Scientist: How does the starting minibinder sit on bacterial adenylyl-sulfate kinase?

The target is: MKAIIIGASLSGKTTIIKKLKGTSINIIEMDEELTRLNEGVFPANHKDKMKIARKAIKSLLAMKGIVFFTNTDYFTVKDLSEAREKGFKIIQLEVSLEELLKRNGKRVREEGYQDMSEWLPGMVEYQKETFQLGLIDKKLNGEDRAEDIVRDIETYLTNEL

The starting design is: MTKKEIKEAFFDLFAEIEEAGLESDDVSDKDFTDIMKSLFKIWYNLGEYLRALPSTGNPEFDAFFS

Colleague: All structures and binding outcomes here come from computation, not experiment. The binder's second helix lays F32 against target H46 and K47, F40 against target D73 and W119, and W43 against target E125, Y126 and E129. Its first helix rests F11 near target V77 and L133, and the intervening loop hydrogen-bonds to target K47.

Scientist: Would you expect F40Y with W43R to destabilise the complex?

Colleague: No, it is predicted to be greatly stabilised. Both second-helix substitutions engage target D73: Y40 adds a hydrogen bond to phenylalanine's packing, and R43 replaces an aromatic ring with a salt bridge, also bonding to target G122's backbone. Polar partners plausibly suit that acid. Both carry forward.

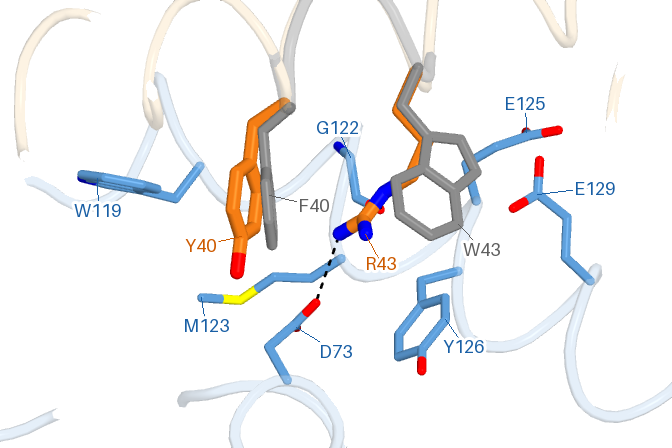
F40Y and W43R near target D73, W119 and G122, with old side chains gray, new ones orange and target residues blue. Dashes in these pictures mark polar contacts in a single prediction; only those that persist from model to model count as bonds in the text.

Scientist: Does S28T with S66N retain, exceed or fall short of the best design so far?

Colleague: It retains the predicted binding. Both are binder loop positions: 28 has no lasting contact and 66 only grazes target Q132, before and after. Neither is kept.

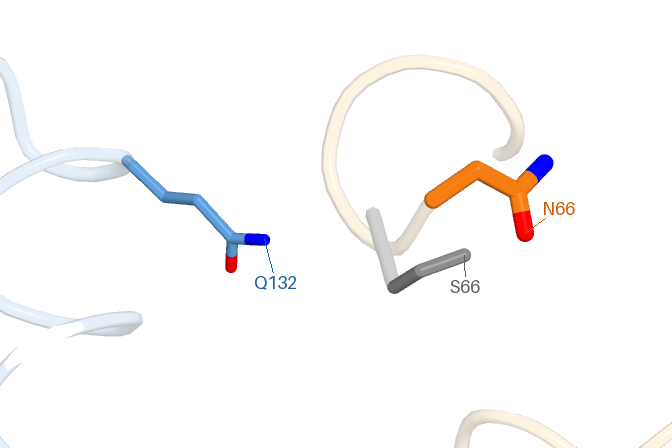
S66N beside target Q132.

Scientist: How does F11T with R43M look for binding?

Colleague: Poor; predicted binding deteriorates sharply, with no reliable placement. Losing F11's packing and R43's salt bridge to target D73 may be too much together.

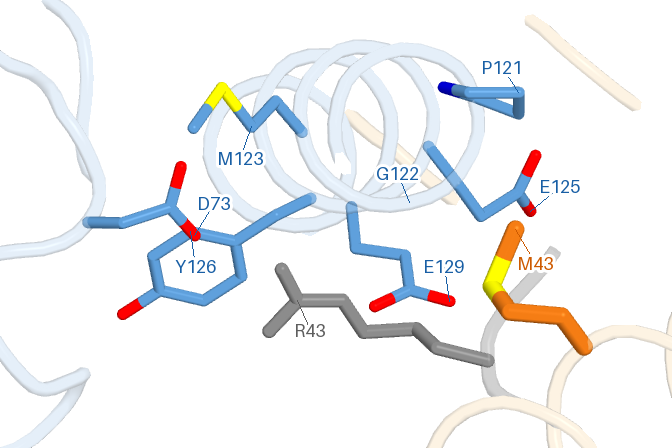
R43M overlaid on the earlier pose, near target D73, E125 and Y126.

Scientist: Would F11T with V27D make the binder better?

Colleague: Probably not; it looks unchanged. T11 trades packing on target V77 and L133 for a hydrogen bond to target E129, while loop residue D27 loses the backbone bond to target K47. This tolerance suggests R43M contributes to the previous round's loss.

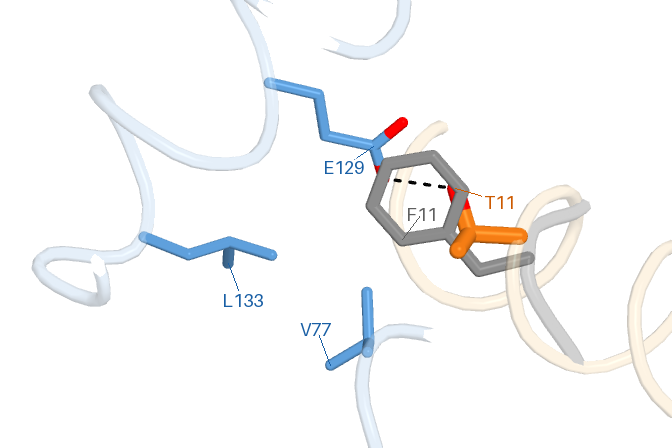
F11T near target V77, E129 and L133.

Scientist: Would you expect D29E with Y40R to loosen the binder's hold?

Colleague: Yes, the modelled hold loosens greatly, leaving no dependable pose. Binder D29, in the second helix, bonds to the backbone of target H46 and K47. Glutamate may be too long for that, or arginine may fit poorly in Y40's place.

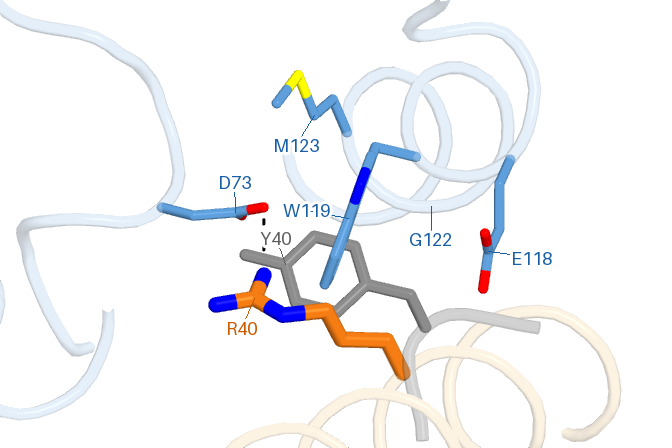
Y40R near target D73, E118 and W119.

Scientist: Would F64W with S66N destabilise the complex?

Colleague: No, predicted stability stays about the same. These positions near the binder's end merely brush target Q132, and losing that touch appears to cost little.

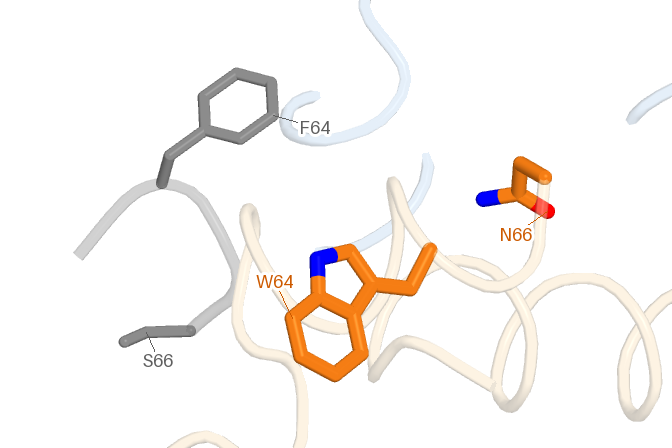
F64W and S66N, with the old binder overlaid on the new pose and no target residue close enough to draw.

Scientist: Does M36Q with F61D match the best design so far?

Colleague: It exceeds it in predicted binding, and both carry forward. Q36 lies against target W119 as methionine does, and third-helix position 61 has no stable target contact either way. Binder F32 gains packing on target M50, but the contacts don't clearly explain the improvement.

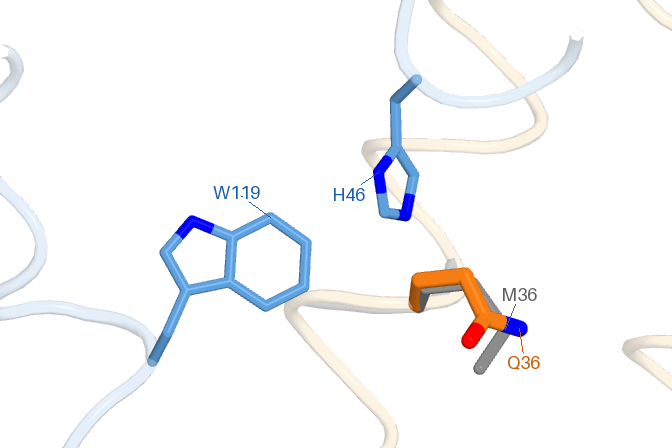
M36Q beside target H46 and W119.

Scientist: How does Y44M with R51E look?

Colleague: Poor; computed binding falls steeply. On the second helix, M44 keeps tyrosine's contact with target P121 and adds others, but E51 loses the salt bridge to target E125, as does binder K7. Putting an acid near that acid is a plausible cause, though not isolated.

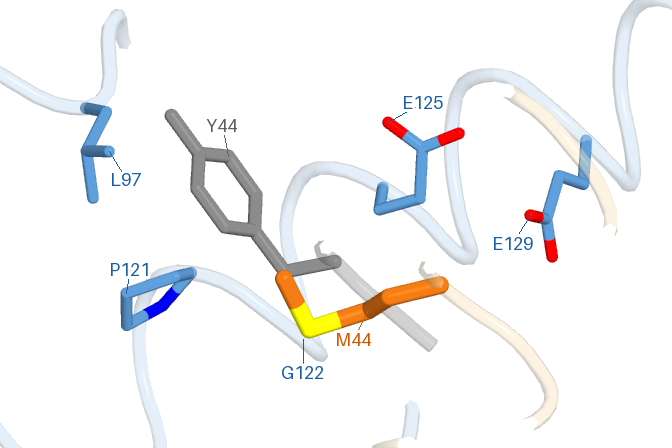
Y44M near target P121, G122 and E125.

Scientist: Would F11S with D25P improve the binder?

Colleague: Probably not; it looks much the same. S11 gives up the ring's packing but hydrogen-bonds to target E129, perhaps compensating. Binder loop position 25 only skims target K47 in either form.

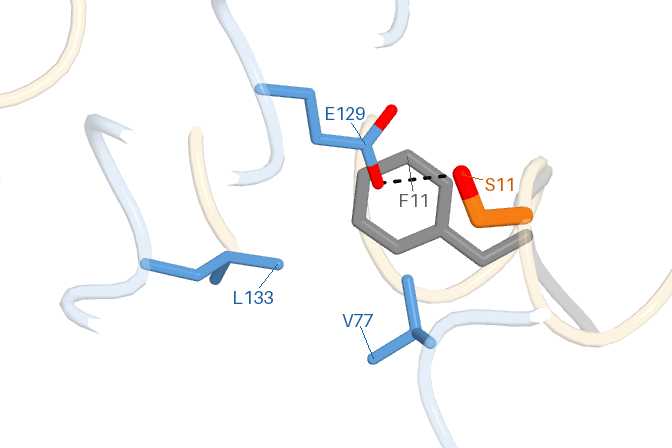
F11S near target V77, E129 and L133.

Scientist: Would D29R with Y44L loosen the hold?

Colleague: Yes, it is predicted to loosen greatly, and no trustworthy pose emerges. Arginine cannot accept D29's hydrogen bonds from the target backbone, and leucine may not reproduce Y44's fit against target P121. Either could matter.

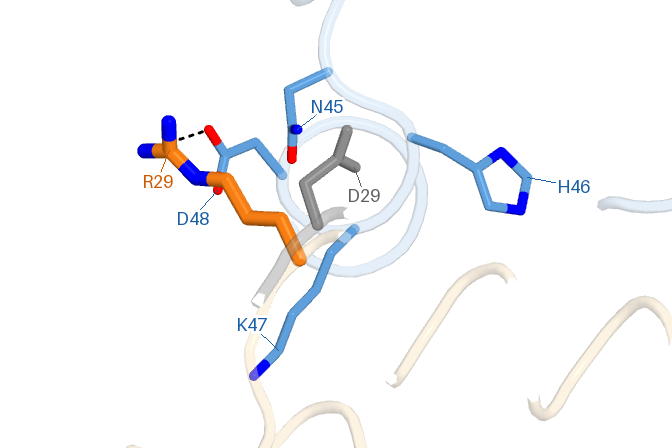
D29R near target N45, H46 and K47.

Scientist: Would you expect E8L to destabilise the complex?

Colleague: No, modelled stability holds steady. On the first helix, leucine settles against target L133, which glutamate scarcely reaches, but this hydrophobic contact brings no evident benefit.

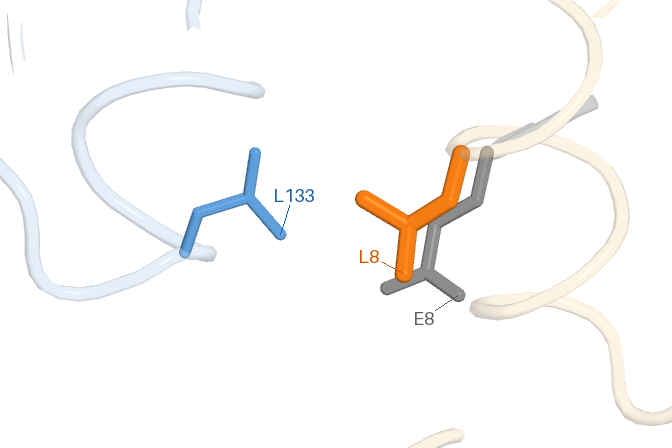
E8L beside target L133.

Scientist: Does K4R with Y40H retain, exceed or fall short of the best design so far?

Colleague: It falls short in predicted binding. First-helix position 4 still just grazes target L133. H40 hydrogen-bonds to target D73 but loses tyrosine's packing there and on target M123, and binder R43 loses its bond to target G122. The cause remains uncertain.

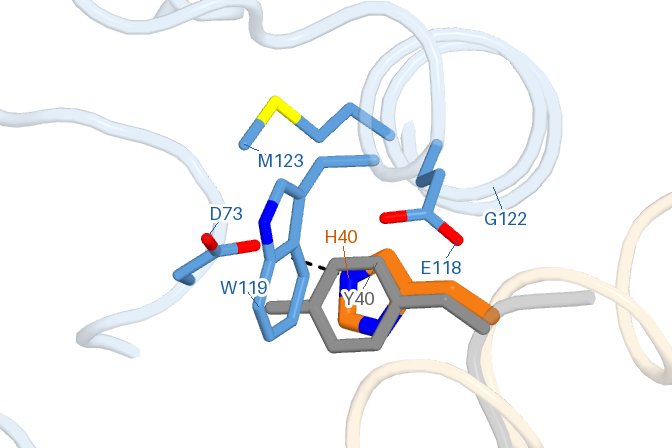
Y40H near target D73, W119 and M123.

Scientist: How does F32L with R51K look for binding?

Colleague: Poor; predicted binding is far worse, although both substitutions seem conservative. L32 keeps target H46 and K47 but no longer reaches M50. Binder K51 loses the salt bridge to target E125 while staying near the like charge of target K128. Reach may matter at both positions.

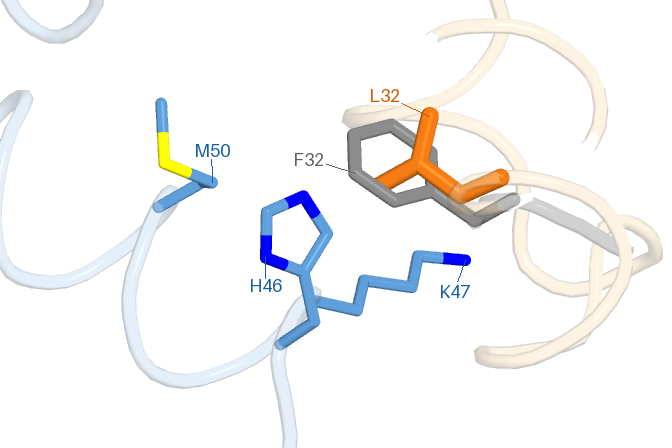
F32L near target H46, K47 and M50.

Scientist: Would F32E with Y44K make the binder better?

Colleague: Probably not; it looks far worse and cannot be placed with confidence. Charges replace the rings that lie against target M50 and P121, which presumably suits those nonpolar surfaces badly.

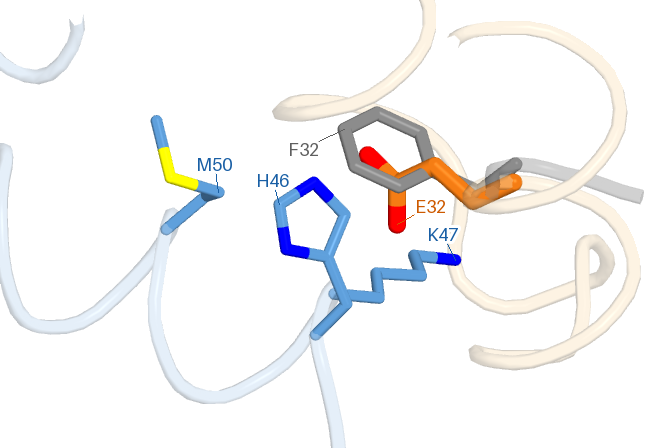
F32E overlaid on the earlier pose, near target H46, K47 and M50.

Scientist: Would Y40S alone loosen the hold?

Colleague: No, the predicted hold is about unchanged. Serine keeps target W119 but loses packing on target D73, G122 and M123, and binder R43 loses its backbone bond. Those contacts seem dispensable here, so their loss hardly explains the Y40H round. Y40 stays.

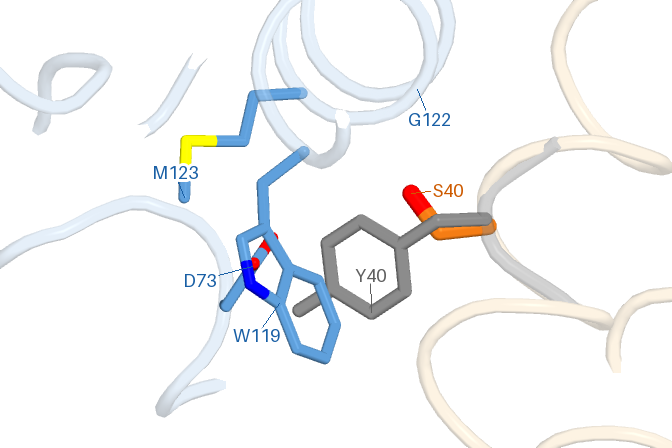
Y40S near target D73, W119, G122 and M123.

Scientist: Would you expect F11I to destabilise the complex?

Colleague: No, it is predicted to be stabilised, and I11 carries forward. Isoleucine keeps target V77 and E129 while releasing L133, and binder Y44 gains target L97. A compact hydrophobic side chain may let the helices seat better.

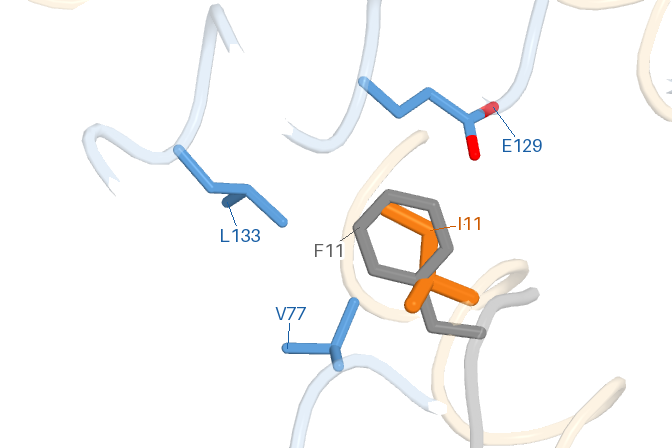
F11I near target V77, E129 and L133.

Scientist: Does I11T with R43M match the best design so far?

Colleague: Yes, it retains the predicted binding, but isn't kept. T11 leaves target V77 and hydrogen-bonds to target E129. M43 still lies against target E125 and Y126, though binder positions 40 and 43 both lose target D73. The same pair fares far worse before M36Q and F61D, so the background seems to matter.

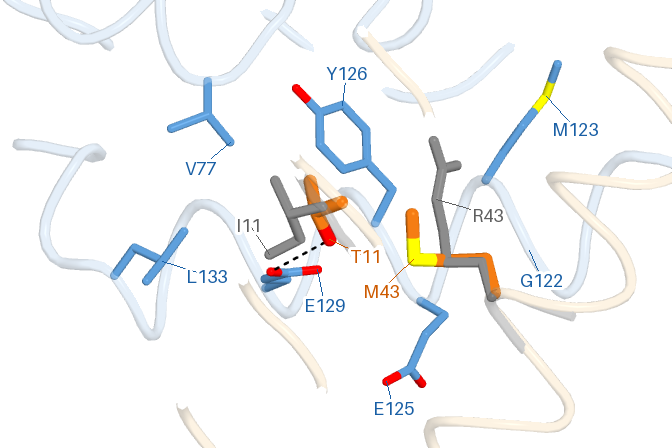
R43M and I11T near target V77, E125, Y126 and E129.

Scientist: How does I11W with S24I look?

Colleague: Poor; predicted binding deteriorates. Binder loop position 24 keeps its backbone bond to target K47. W11 adds target L133 and a hydrogen bond to target E129, but binder Y44 loses target L97. Extra bulk may shift the seating, though this round doesn't isolate it.

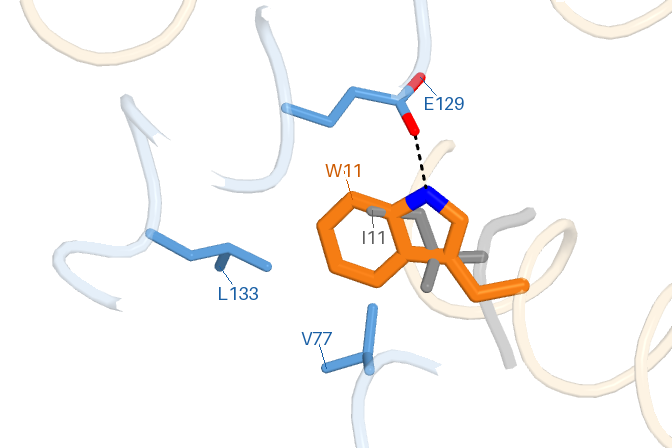
I11W near target V77, E129 and L133.

Scientist: Which design is best overall?

Colleague: The one carrying F11I, M36Q, F40Y, W43R and F61D, predicted to bind far better than the start, with a confidently modelled interface: MTKKEIKEAFIDLFAEIEEAGLESDDVSDKDFTDIQKSLYKIRYNLGEYLRALPSTGNPEDDAFFS

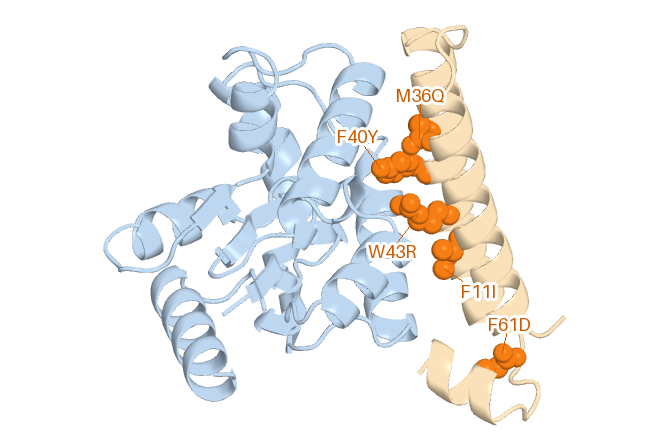
The final complex, with the target pale blue, the binder pale orange and side chains that differ from the start as orange spheres.

Scientist: What does this target want from a binder?

Colleague: The predictions favor isoleucine over a large ring at binder position 11, against target V77 and E129; small polar residues can be tolerated there. They favor Y40 with R43 around target D73, although those contacts can be spared once the jointly helpful Q36 and D61 are present.

They also favor keeping the binder's short acid D29 at the backbone of target H46 and K47, aromatic F32 against target M50, aromatic Y44 against target P121, and R51 paired with target E125. Evidence for these comes only from paired substitutions, but it argues against reversing those charges, or shrinking or charging those rings.